A minibinder for bacterial FMN-dependent NADH-azoreductase

The target was a bacterial FMN-dependent NADH-azoreductase.

Target sequence, possibly only part of the protein: MKCLVVLSHPLKESLCSYLCQEMIKHLESKGYSITSLDLYGANFDPVLSAEERQSYYAEDFDRSQLNKELEQLVEAESLVLVFPTWWFSFPAMLKGWIDRVWAPGYAYDHDAELGAIKPRLGNLKEVKVVTMVFVLFL

Starting binder sequence: RREIESEKVFVFPRPSKDGEPKYVVVIIVEVEVDDGDDLPEVLELLLLKLRDQIDKVVREIKER

Every structure and binding outcome described here came from prediction, and none was measured.

Bearing the E20D, E30Y and L43A substitutions, the first candidate was predicted to bind less strongly than the starting design. On the binder's pairing strand, Y30 replaced a like-charge encounter with target E126 by a hydrogen bond. In the helix, however, A43 touched target W102 where leucine had reached target F90 and I98, while D20, in a loop, only grazed target L136. Lost hydrophobic packing may have outweighed the new bond.

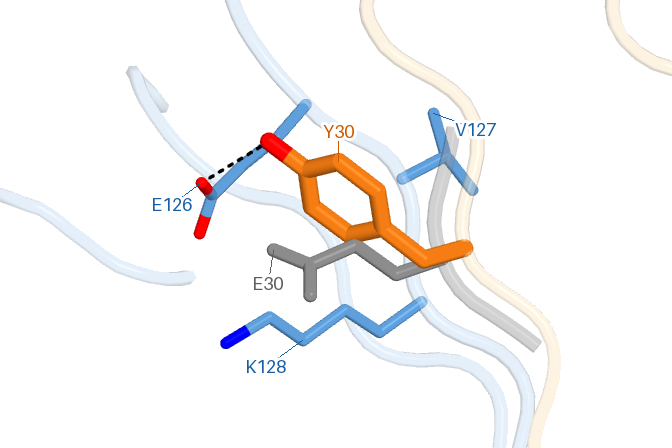
E30Y is shown beside target E126, V127 and K128, with the old side chain gray, the new one orange and the target's residues blue. Each close-up shows one of several predicted models, with close polar atoms joined by dashes; the text goes by what most predictions agree on, which may be fewer bonds.

If the binder took on V24L, its engagement with the target was expected to be preserved. The longer strand side chain kept target F134 and reached target L15 and M132, but binder R14 and V25 lost their packing against the target. These changes may have offset each other, and the starting sequence remained the working design.

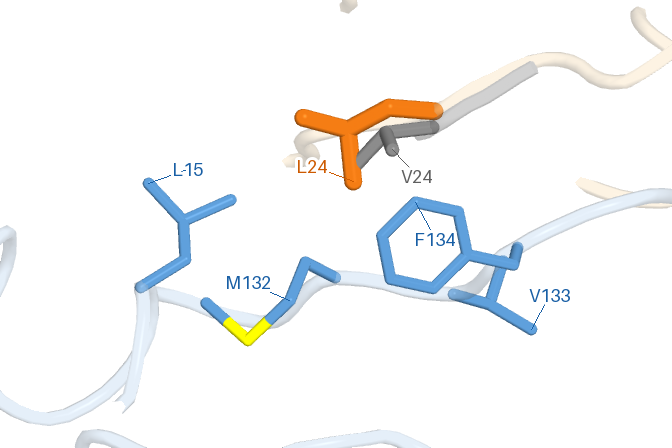
V24L is shown with target L15, M132, V133 and F134.

As a result of V31A, L50M and I61L, predicted affinity increased, and this candidate became the working design. In the helix, L50 had rested against target T131, whereas M50 also reached target F83 and S89. Strand residue A31 retained the backbone hydrogen bond to target V127, and helix residue L61 still met target F137. Flexible methionine plausibly fitted its site better, although its contribution was not isolated.

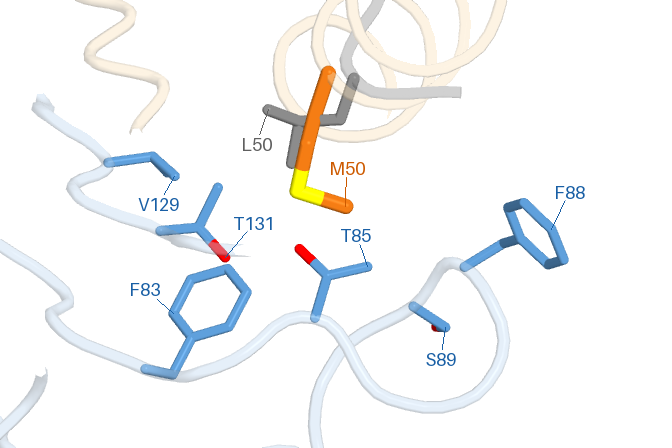
L50M is shown among target residues including F83, S89 and T131.

The predicted outcome of A31S and R51Q was no real change in binding, and neither was kept. Binder position 31 bonded to target V127 through its backbone, which serine could do as readily as alanine. In the helix, Q51 reproduced arginine's packing against target F88 and its hydrogen bond to that residue's backbone.

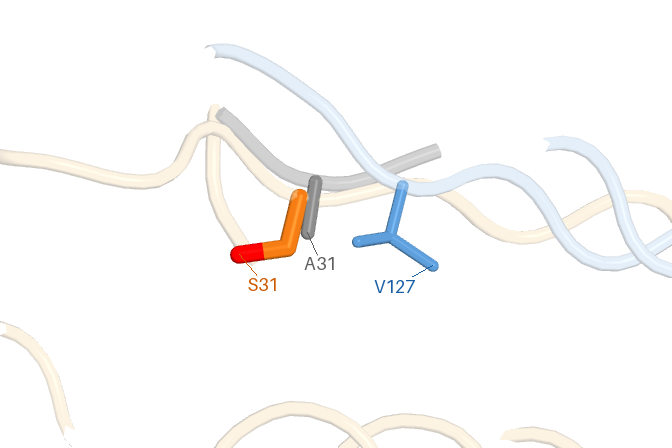
A31S is shown beside target V127.

Once L39F, P40A and L43K were introduced, the modelled interaction weakened, so the working design stood. Near the start of the helix, F39 kept target W102 and L121 but lost target L79 and L124, and A40 gave up proline's contact with target W102. Binder K43 hydrogen-bonded to the backbone of that tryptophan but brought a charge beside target I98, probably a poor match for so nonpolar a patch.

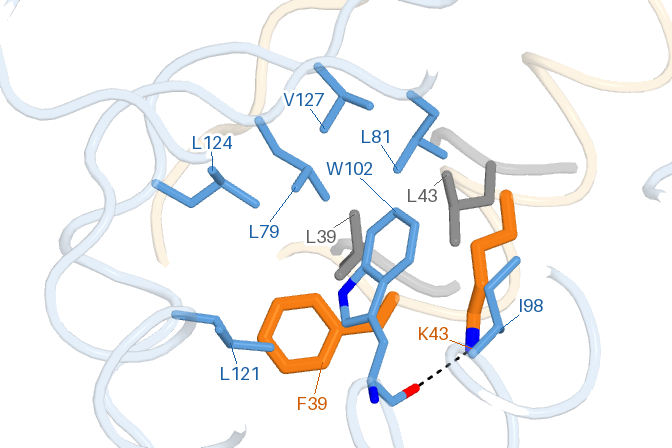
L39F and L43K are shown with target residues including L79, I98, W102, L121 and L124.

Applied to the working design, Y23D, L43F and K62R strongly disfavored predicted binding and were dropped. Strand residue D23 kept its backbone bond to target V135 but lacked the ring that had lain against target F137, which helix residue R62 now scarcely reached. Binder F43 shifted from target I98 to target L79, W102 and V127. Uncovering target F137, adding bulk to the helix, or both could account for the loss.

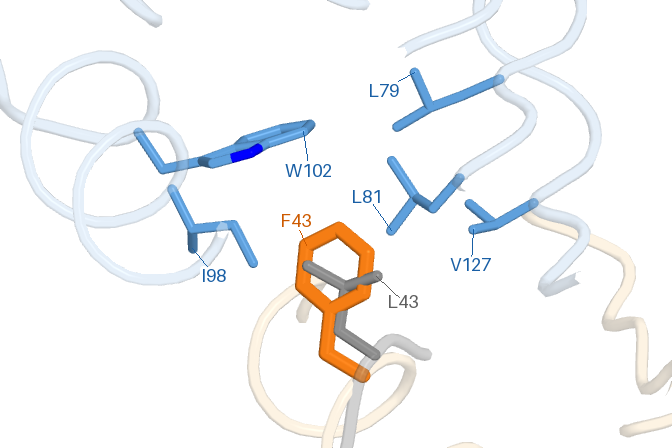
L43F is shown with target L79, L81, I98, W102 and V127.

Bearing P21S alone, the binder was predicted to bind more strongly, and the substitution was carried forward. Proline, at the beginning of the pairing strand, had leaned on target F134. Serine instead packed against target F137 and formed a backbone hydrogen bond with it, while binder K22 lost its backbone bond to target V135 and joined binder E20 against target L136. Proline restricts the backbone and lacks an amide hydrogen, so replacing it probably let the strand end pair more favorably.

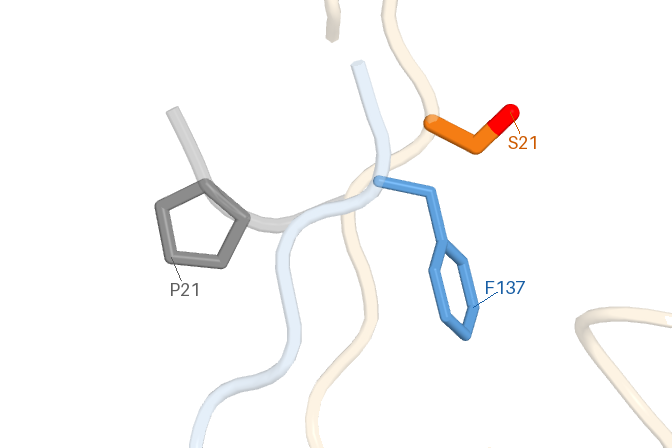
P21S is shown beside target F137, with the old binder laid onto the new pose.

With K22E and V26I in place, engagement was expected to be preserved, and the working design did not change. Binder E22 met target L136 as lysine had, and I26 met target L19 as valine had. These strand positions seemed to tolerate a reversed charge and a little extra bulk, at least in combination.

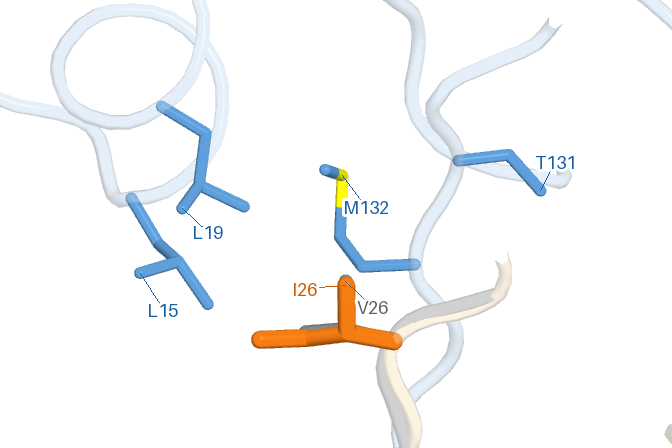
V26I is shown with target L15, L19, T131 and M132.

As a result of Y23R, I28V and L46Y, computed affinity decreased sharply, and the candidate was set aside. Binder R23 lost tyrosine's packing against target F137, while V28 stayed on target V130. In the helix, Y46 left target V127, reached target F83, F90 and T131, and hydrogen-bonded to target T85. Those added contacts did not rescue the candidate, which shared the removal of binder Y23 with the earlier steep loss.

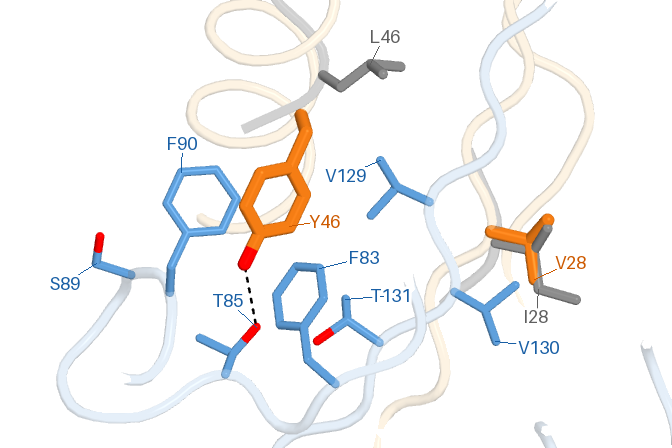
L46Y and I28V are shown with target residues including F83, T85, F90, V129 and V130.

The outcome of E30K, L39P and P40V was a predicted loss of binding, and none was retained. Binder K30 exchanged a salt bridge with target K128 for one with target E126, removing a like-charge pairing. In the helix, V40 still met target W102, but P39 lost target L79 and L43 lost target I98. A less snug helix start may have cancelled any electrostatic benefit.

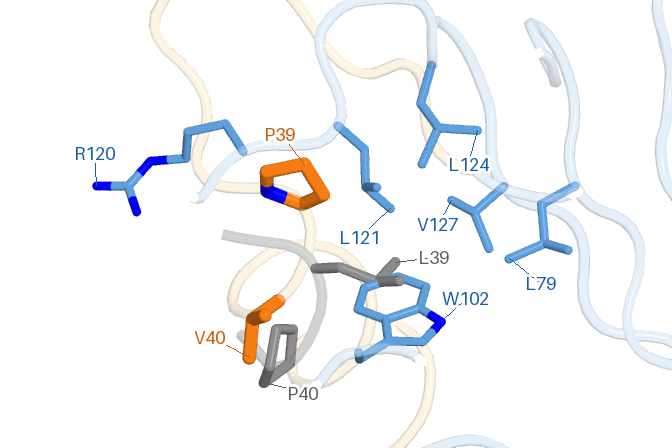
L39P and P40V are shown with target residues including L79, W102 and L121.

Once A31V and V33E were introduced, the predicted interaction weakened, leaving the working design as it was. Both positions kept their backbone hydrogen bonds, but loop residue E33 no longer packed against target E126, and binder E30 lost its salt bridge to target K128. A further negative charge near target E126 was a plausible cause, though the return to valine at binder position 31 may also have mattered.

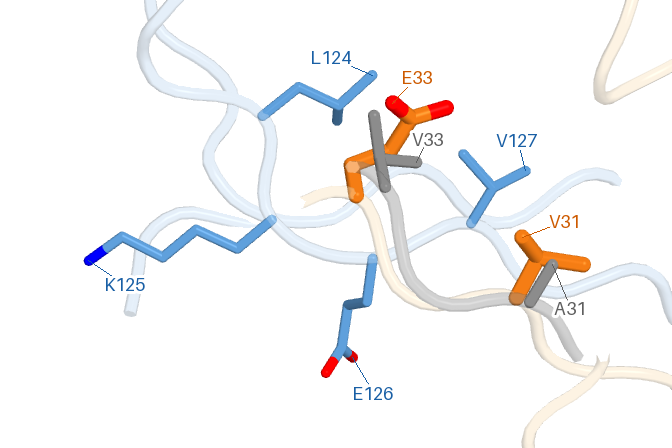
V33E and A31V are shown with target L124, K125, E126 and V127.

Applied to the working design, V25I and V29L favored binding in the prediction, and both were adopted. These strand residues kept their backbone bonds to target V133 and V129, respectively. Binder I25 extended its packing from target V133 to V135 as well, whereas L29 lost valine's packing against target V129. Slightly larger aliphatic groups may have filled the interface better, but the gain could not be assigned to either alone.

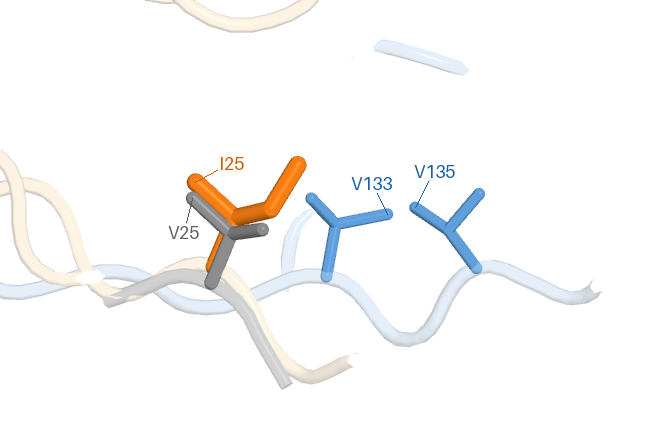
V25I is shown beside target V133 and V135.

Bearing I27Q, V33Q and G36Q, the binder was predicted to bind far less strongly, and the substitutions were discarded. Strand residue Q27 kept its backbone bond to target T131. In the loop, Q33 lost target E126 and V127, and Q36 lacked even glycine's faint touch on target L121. Binder L46 and M50 also lost target V129 and F83, respectively, suggesting that the polar amides unsettled nearby hydrophobic packing.

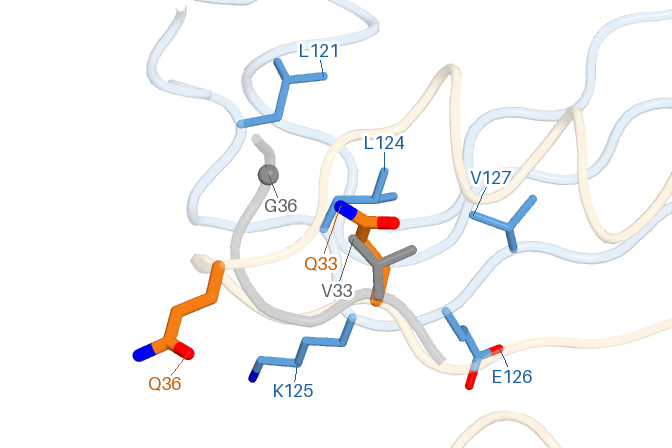
V33Q and G36Q are shown with target L121, L124, K125, E126 and V127.

If the binder took on S16L and E20G, its engagement was expected to be impaired, so neither loop substitution was kept. Binder L16 gained target L136, but G20 and K22 lost it, and S21 no longer packed against target F137. Glycine's flexibility may have loosened the entry to the pairing strand.

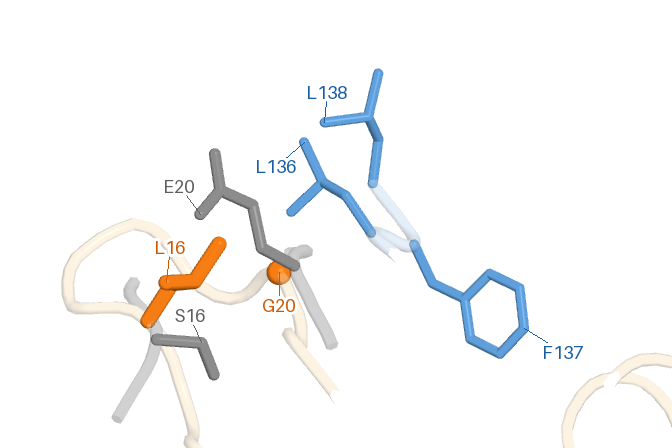
E20G and S16L are shown with target L136, F137 and L138.

As a result of L29E, L46H and R51K, predicted affinity fell steeply, and the working design stood. Binder E29 preserved its backbone bond but placed a charge opposite nonpolar target V129. In the helix, H46 lost target V127, K51 lost the hydrogen bond to target F88, and M50 slipped off target F83. Polar groups in a hydrophobic region probably carried a cost, although the lost bond could have contributed.

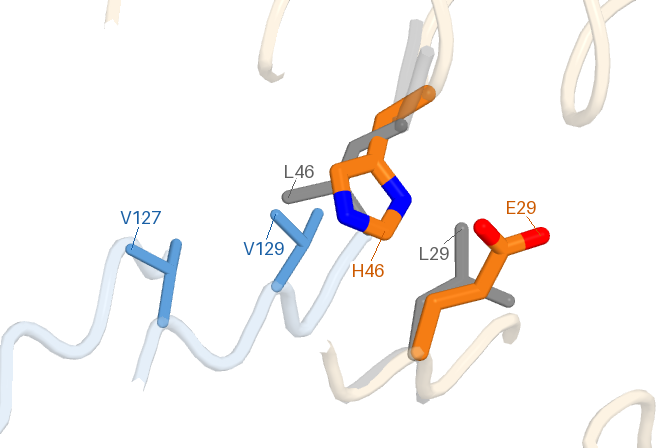
L29E and L46H are shown beside target V127 and V129.

The computed outcome of K62R alone was no real change in binding, and it was not adopted. Arginine lay against target F137 as lysine had. This pointed to Y23D, L43F or both as the source of the earlier loss involving K62R, although the working design had since changed.

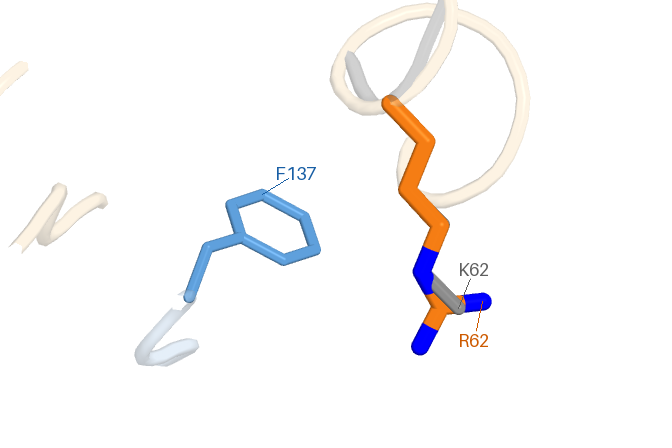
K62R is shown beside target F137.

Once R51Q was introduced by itself, the modelled interaction persisted essentially unaltered, and arginine was retained. Glutamine again supplied both the packing against target F88 and the hydrogen bond to its backbone, so a positive charge appeared unnecessary here.

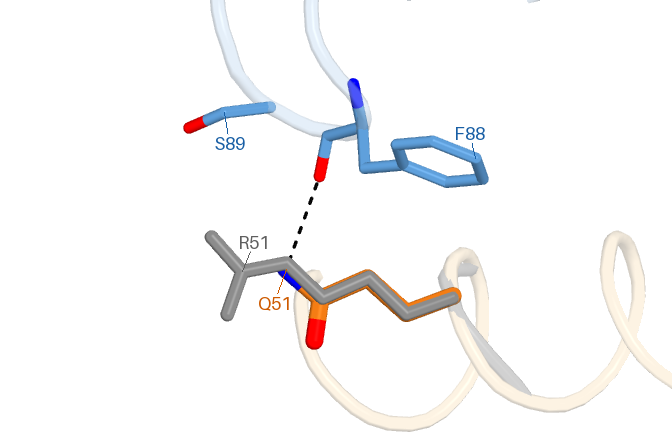
R51Q is shown with target F88 and S89.

Applied to the working design, D18N was predicted to be binding-neutral and was not kept. Neither aspartate nor asparagine made a lasting target contact from this loop position, which probably explained the indifference.

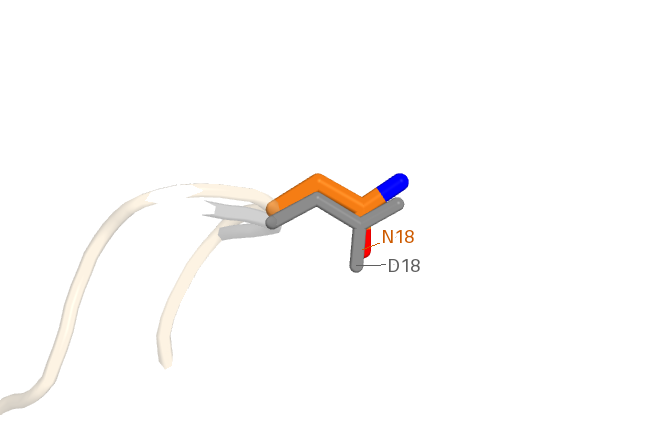
D18N is shown with no target residue near enough to be drawn.

The best design overall carried P21S, V25I, V29L, V31A, L50M and I61L. It was predicted to bind far better than the starting design, and its interface was modelled with confidence.

Final binder sequence: RREIESEKVFVFPRPSKDGESKYVIVIILEAEVDDGDDLPEVLELLLLKMRDQIDKVVRELKER

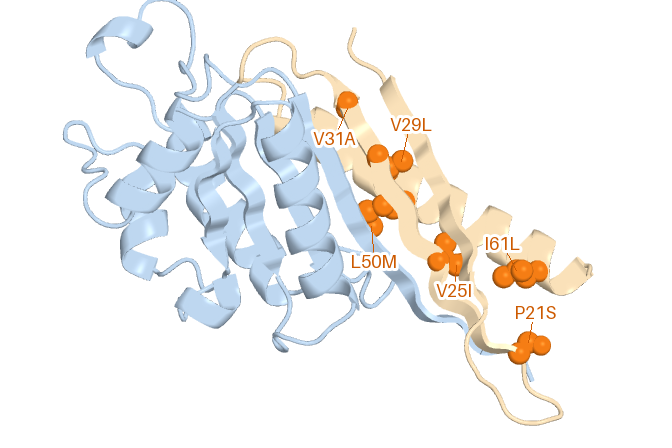
The final complex is shown with the target pale blue, the binder pale orange and the side chains that differ from the start as orange spheres.

The predictions favored a binder that paired a strand with the target and laid a hydrophobic helix alongside. The odd-numbered binder positions from 21 to 33 made backbone hydrogen bonds along the target from F137 to K125. Within that stretch of the binder, serine was preferred to proline at 21, the only gain traced to a single substitution. The best design also had tyrosine at 23 to cover target F137, aliphatic side chains at 25, 27, 29 and 33, and alanine at 31.

On the helix, the favored arrangement set binder L39, P40 and L43 around target W102, L46 against target V127 and V129, and flexible M50 against target F83. Binder position 51 accepted arginine or glutamine, each able to donate a hydrogen bond to the backbone of target F88. Further along, binder I54, V58 and L61 covered the nonpolar run of target V133, V135 and F137.

The predictions disfavored candidates that removed binder Y23, altered the leucines at 39, 43 or 46, put polar or charged side chains at 27, 29 or 33, or placed glycine at 20. Each of those changes came with others, so the individual cautions remain inferences. Strand pairing survived even in the poorest candidates, which suggested that stronger predicted binding also required closely fitted hydrophobic side chains around it.